A leucine near the start of a target helix, followed closely by another leucine, a phenylalanine and an isoleucine, marks the site considered here. The target is a polymerase nucleotidyl transferase domain-containing protein, possibly just one domain of it, and the binder is a helical miniprotein of 92 residues. Every structure and outcome below is a computed prediction, with no experimental test behind it.

Target sequence: MSKQLDKTNILNYLKEHYFEFKDKYDIDSLYLFGSFARNEQSVDSDVDLLVEFKKTPDLLTFIELEEYLSTLLQSSVDLVPKRKLKAEIRDQILKEAIAI

Starting binder: SVRRLFRTTYRMARHLVRAAIADGEAARERQRLLREAERLGRDEADFARGARTFRRILASLRQVETFDADDRRDVALFGRYIAELERAIAAQ

Backbone model:
């Protein structure tokens, strides 16, 4: 039986472990957005996380973080840097985003 | 393993395609190629064709004029991962 994730348990898991990875990956802020933030997720939904870095990592480090979060949540994570948000959806995403 | 390396390379491609903030034919083709690479790796385990698809994505990404120096560094890293993937496939 697959673990059932929802907004509340994702936020709790991330908050519990944040100090373990925040400084390692030079994270300034981390947010949950997308279907989980809206309680509209399905069993196959990715966990959408928005991130800001104090110092932009190289792509390999970024992928390593995304994989770490996927392992932590035992679910597929789609990690999006805030500077890469398309302008047309930026306001919508920032409105629904929930800070870790 | 070849599967793990493919997955990492695919994730690199996905983030770079997302970072290429442009509308038009090139952007649509990059998205189509990305979906093709995902299918080849995940559904068919055809890593050789997947690697060729990554090469097409790489060629397109090298022409993105809006990429900054950090993006171009990341495109180069993607290219190195494609090469490593190709070597791993050849060694099977």
């Amino acid at each position: 039986m697959s673990k059932q994730l929802d907004k509340t348990n994702i936020l709790n898991y991330l908050k519990e472990h944040y100090f373990e990875f925040k400084d390692k990956y030079d994270i300034d802020s981390l947010y949950l957005f997308g279907s989980f933030a809206r309680n509209e997720q399905s069993v196959d939904s990715d966990v959408d996380l928005l991130v800001e870095f104090k110092k932009t990592p190289d792509l390999l480090t970024f992928i390593e973080l995304e994989e770490y979060l996927s392992t932590l949540l035992q679910s597929s994570v789609d990690l999006v840097p805030k500077r890469k948000l398309k302008a047309e959806i930026r306001d919508q995403i920032l409105k629904e985003a929930i800070a870790i | 393993s070849v599967r793990r390396l493919f997955r990492t390379t695919y994730r690199m491609a996905r983030h770079l395609v997302r970072a290429a903030i442009a509308d038009g034919e090139a952007a649509r083709e990059r998205q189509r190629l990305l979906r093709e690479a995902e299918r080849l790796g995940r559904d068919e385990a055809d890593f050789a064709r997947g690697a060729r698809t990554f090469r097409r994505i790489l060629a397109s990404l090298r022409q993105v004029e809006t990429f900054d120096a950090d993006d171009r560094r990341d495109v180069a890293l993607f290219g190195r991962y494609i090469a490593e993937l190709e070597r791993a496939i050849a060694a099977q």

That leucine is target L59, and with L60, F62 and I63 it forms a hydrophobic patch bordered by charged residues. From binder helix 1, M12 and L16 lie against L59, H15 against F62, R11 against I63 and A19 against K84. Binder R11, R14 and H15 also make polar contacts with target E66, and binder R18 pairs with target D78. From binder helix 4, D71 pairs with target K84, R73 touches D58, L77 touches L60, and D74 rests on L59 while hydrogen bonding to its backbone. Each mutant is compared with the working design, the best so far, which at first is this starting binder.

The first mutant carries D74I, and its predicted binding is weaker. Isoleucine still touches target L59, but its hydrocarbon side chain cannot make the aspartate's hydrogen bond to the backbone. Binder L16 and A19 also lose their contacts, and new ones from binder R7 and R11 around target E67 apparently do not compensate.

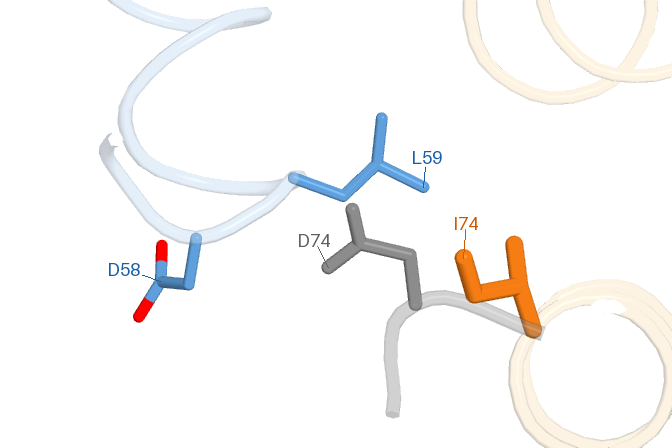
Binder D74I beside target D58 and L59, with the old side chain in gray, the new one in orange and target residues in blue. Dashes in these pictures mark polar contacts in a single prediction; the text counts only contacts that most of the models share.

With H15R, predicted binding is essentially unchanged. The arginine keeps the contact with target F62, reaches L59, and exchanges the hydrogen bond to E66 for one to the backbone of L79. Binder R11 meanwhile loses its salt bridge to E66. Gains and losses seem to balance, and the working design keeps histidine.

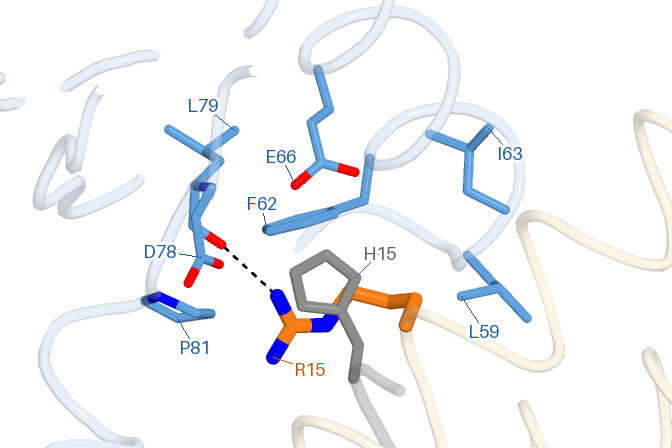
Binder H15R among target L59, F62, I63, E66 and L79.

Y81H is expected to enhance affinity, and it enters the working design. Both tyrosine and histidine only graze target L60 from binder helix 4, so direct contact does not explain the gain. The effect may be indirect: binder T8 now hydrogen bonds to target E67, and binder L77 meets target D58.

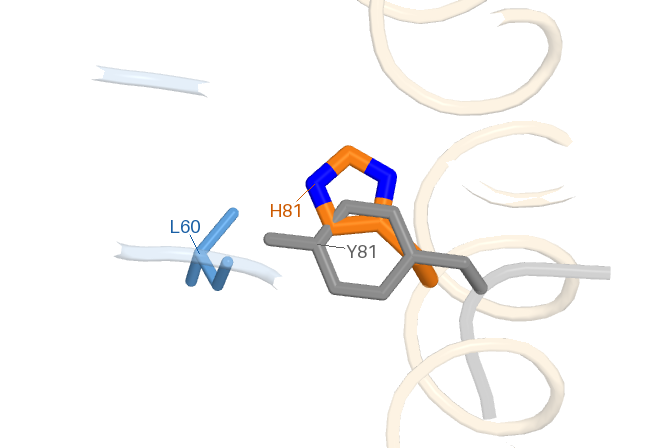
Binder Y81H near target L60.

Predicted binding falls sharply with D74L. No reliable arrangement of the complex emerges, so there are no new contacts to read. Leucine is close to aspartate in shape but has no polar tip, which suggests that the missing hydrogen bond to the target L59 backbone matters.

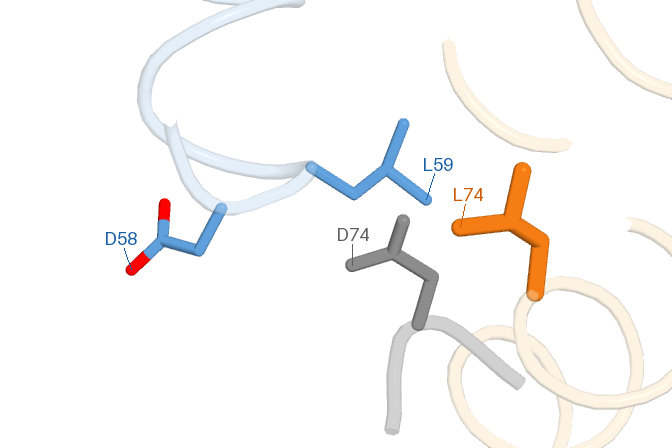
Binder D74L with target D58 and L59.

H15I leaves predicted binding about where it was. Isoleucine gives up the hydrogen bond to target E66 and spreads across L59, F62 and I63. Binder M12 gains contact with L60 and I63, while binder T8 loses its bond to E67. Extra nonpolar packing plausibly offsets the polar losses, and the mutation is not kept.

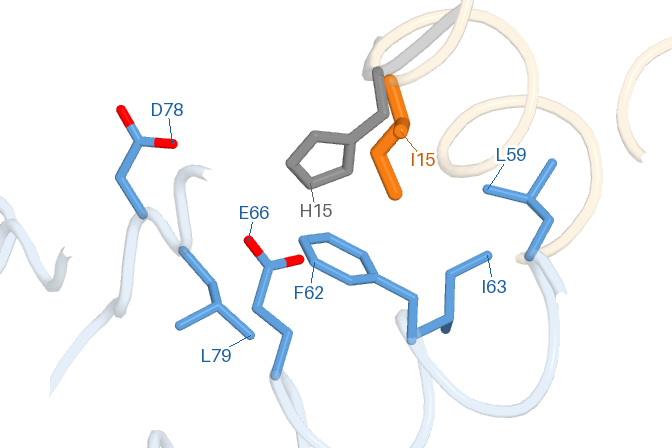
Binder H15I facing target L59, F62, I63 and E66.

R11P also makes no appreciable difference to predicted binding. Proline stays against target I63 but drops the salt bridge to E66 and a hydrogen bond to the V77 backbone. Since proline also tends to disturb helices, one might expect a cost. Broader packing by binder M12 and a new salt bridge from binder D68 to target R83 may cover it. R11 stays.

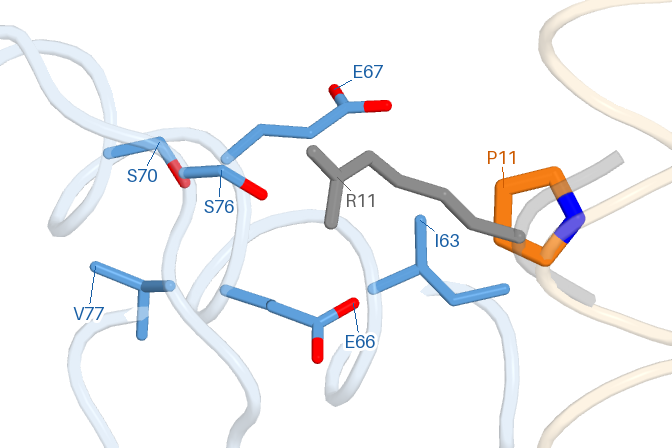
Binder R11P near target I63, E66, E67 and V77.

For M12R, predicted binding is much weaker, and the binder can no longer be placed with confidence. The methionine lies on target L59, in the hydrophobic patch. Burying a charge there would strip away its water, a likely reason for so large a penalty.

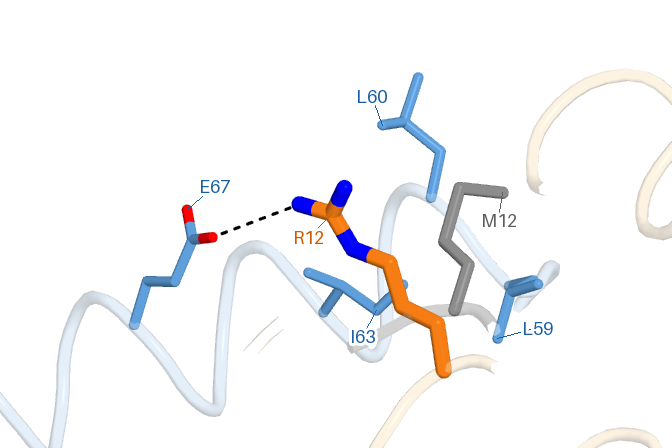
Binder M12R with target L59, L60, I63 and E67.

L16F is expected to reduce affinity. Phenylalanine touches target L59 as leucine does, but the binder shifts on the target. Binder R11 trades its salt bridge with E66 for one with E67, and binder T8 and H15 lose their hydrogen bonds. The ring is probably too bulky for this spot, even though it is suitably nonpolar.

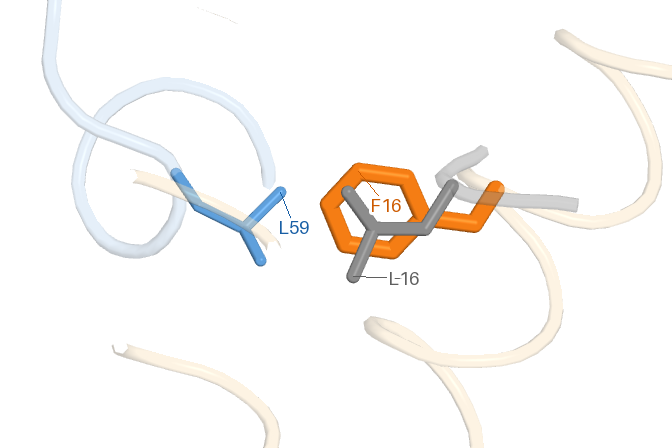
Binder L16F beside target L59.

D74K greatly reduces predicted binding. Lysine remains against target L59 without the backbone hydrogen bond, and it brings a positive charge close to target K84. Repulsion probably adds to the cost of the lost bond, despite a new salt bridge between binder R7 and target E67.

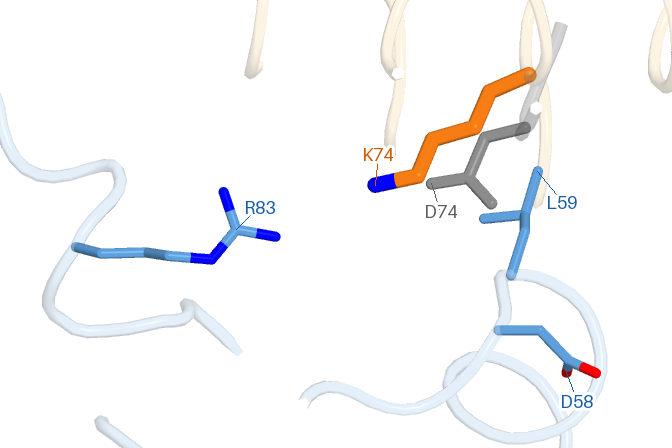
Binder D74K with target D58, L59 and R83.

The D74Y mutant has weaker predicted binding. Tyrosine lies along target P57, D58 and L59, and hydrogen bonds to the backbone of P57 in place of L59. Binder T8 and H15 lose their hydrogen bonds too. Wider contact and a different backbone partner appear to be an incomplete substitute for the aspartate.

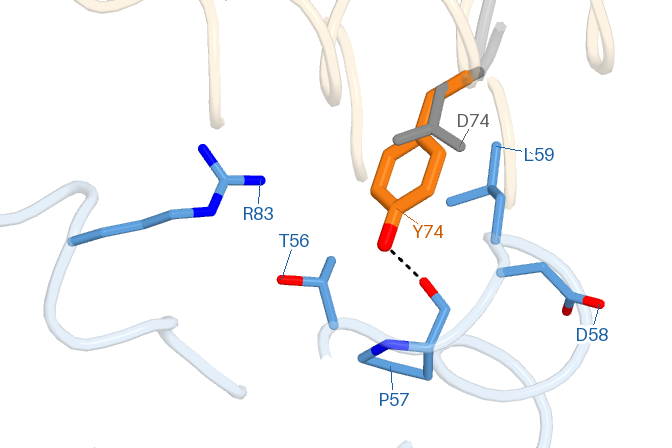
Binder D74Y alongside target T56, P57, D58, L59 and R83.

Predicted binding is improved by H81K, which is carried forward. Like histidine, the lysine hardly reaches target L60, but binder M12 and L77 both gain contact with that leucine. Closer packing around L60 may be the benefit, although the contacts do not show how lysine brings it about.

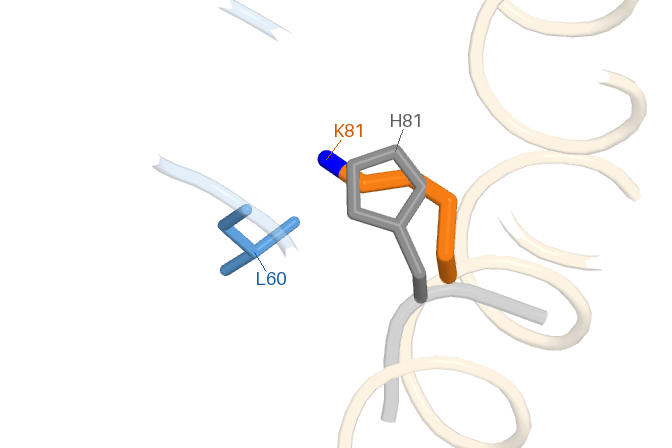
Binder H81K near target L60.

L77H makes predicted binding much weaker. Leucine touches both target D58 and L60, whereas histidine keeps only L60, and binder R73 also comes away from D58. A flat, polar ring is probably a poor cover for this edge of the hydrophobic patch.

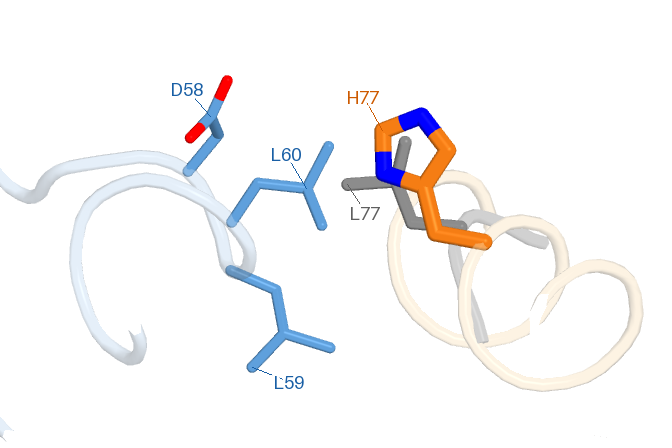
Binder L77H with target D58, L59 and L60.

With R62E, predicted binding holds about level, and the working design stays as it is. This position on binder helix 3 has no consistent contact with the target before or after, which may be why a charge reversal is tolerated. Binder L77 loses its contact with target L60 at no evident cost.

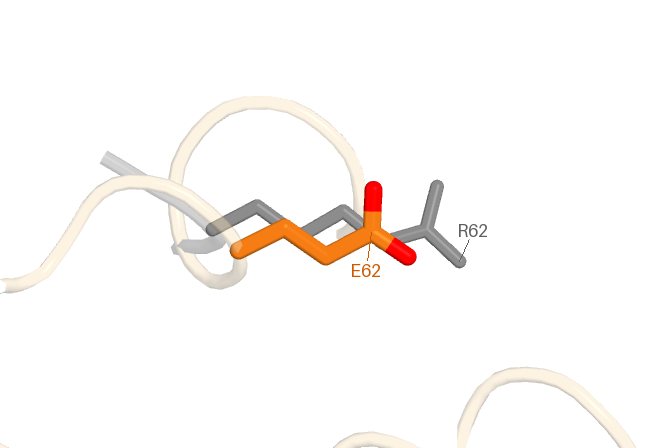
Binder R62E, with no target residue close enough to draw.

H15V reduces predicted binding. In the current working design the histidine rests on target F62, and valine extends that contact to L59 and I63. Elsewhere, binder T8 loses its hydrogen bond to target E67, and binder R11 loses its packing against E66 and its bond to the V77 backbone. Touching more of the patch does not guarantee a gain.

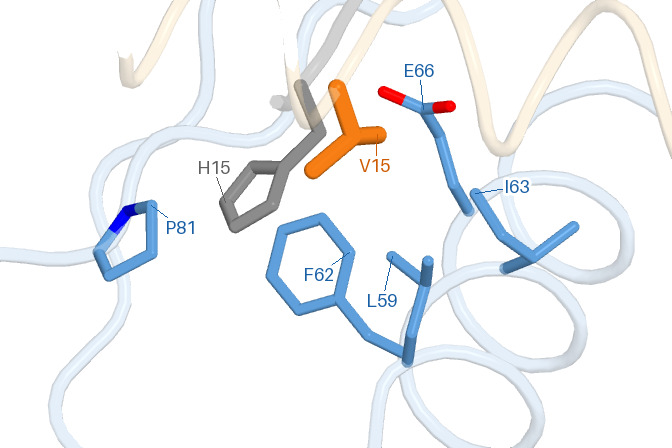
Binder H15V facing target L59, F62, I63 and E66.

H15I, now made in the design carrying K81, gives weaker predicted binding. It touches the same target residues as valine, with the same losses at binder T8 and R11. The mutation was neutral earlier, so its effect depends on the design that receives it. Perhaps it now has less to offer because binder M12 already reaches target L60, but the contacts do not settle this.

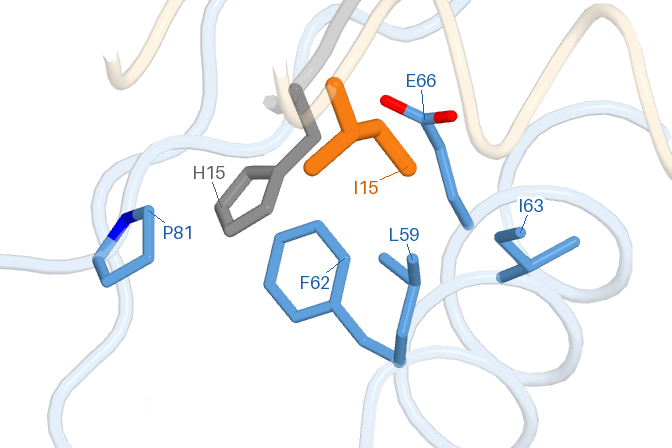
Binder H15I with target L59, F62, I63, E66 and P81.

D74V is expected to reduce affinity severely. Valine touches target L59 without bonding to its backbone, binder M12 loses both L59 and L60, and binder R73 leaves D58. None of the replacements at position 74 shows the aspartate's hydrogen bond, a likely common cause, though it does not explain why their penalties differ.

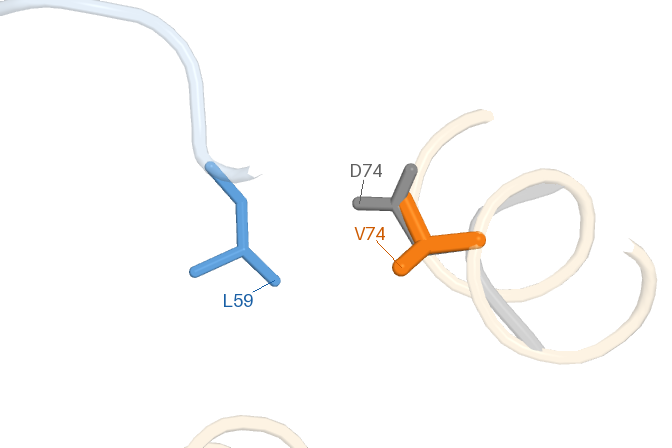
Binder D74V beside target L59, with the old binder laid onto the new pose.

Predicted binding is far weaker for M12K, which yields no trustworthy model of the complex. The methionine it replaces covers target L59 and L60. Lysine is similarly long and flexible, so its charge is the probable trouble, as with arginine at this position.

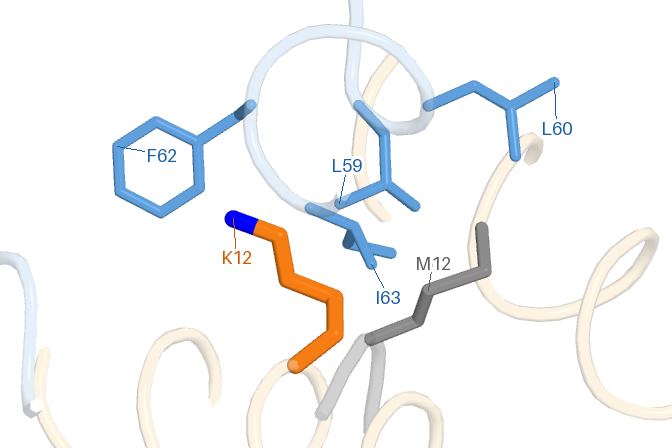
Binder M12K with target L59, L60, F62 and I63.

R14F gives stronger predicted binding and joins the working design. The arginine's salt bridge to target E66 disappears, and the phenylalanine only brushes D78. Binder R11 gives up its packing on E66 and its bond to the V77 backbone, and now forms salt bridges with both E66 and D78. Removing a neighboring positive charge may let R11 make better use of these acids, since the ring itself contributes little direct contact.

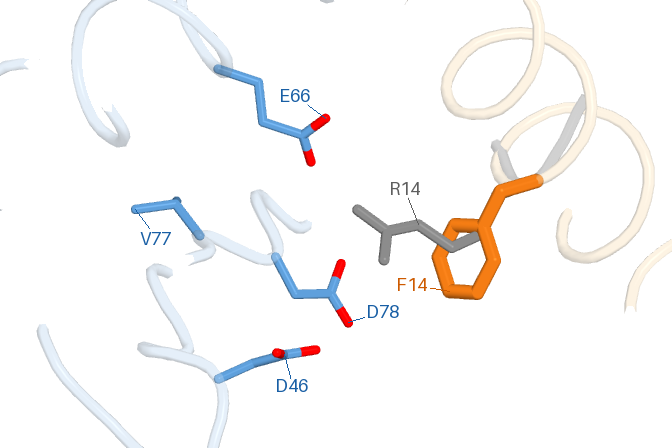
Binder R14F near target D46, E66, V77 and D78.

The best design overall therefore carries R14F and Y81K, the latter reached by way of histidine. Its predicted binding is much stronger than that of the starting binder, and its interface is modelled with confidence.

Final binder: SVRRLFRTTYRMAFHLVRAAIADGEAARERQRLLREAERLGRDEADFARGARTFRRILASLRQVETFDADDRRDVALFGRKIAELERAIAAQ

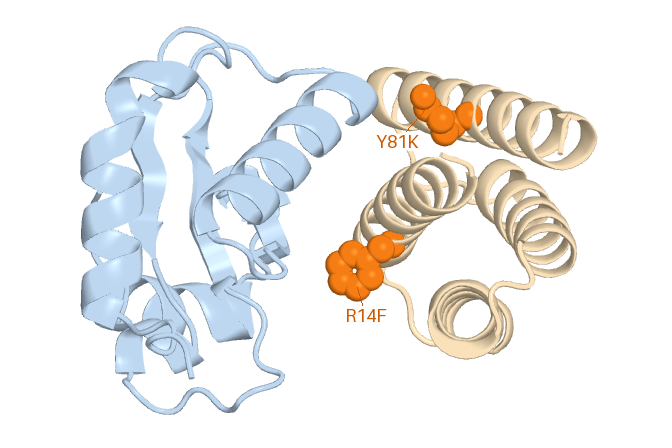
The final complex, with the target in pale blue, the binder in pale orange and the side chains that differ from the start as orange spheres.

Against this target, the predictions favor a binder that meets both the side chain and the backbone of L59. That means aspartate at binder position 74 for the backbone hydrogen bond, with nonpolar M12, L16 and L77 covering target L59 and L60. Histidine suits position 15, where it touches target F62 and I63 and can bond to E66, and no replacement tried improves on it. Around this core, the final model pairs binder T8 with target E67, R11 with E66 and D78, R18 with D78, and D71 with K84. Of these, only R11 is tested by mutation, and it tolerates proline.

The predictions also favor phenylalanine at binder position 14 and lysine at 81, both at the margin and apparently acting through other residues. They disfavor replacing D74, putting a positive charge at 12, an aromatic ring at 16 or histidine at 77, and, once K81 is present, using valine or isoleucine at 15.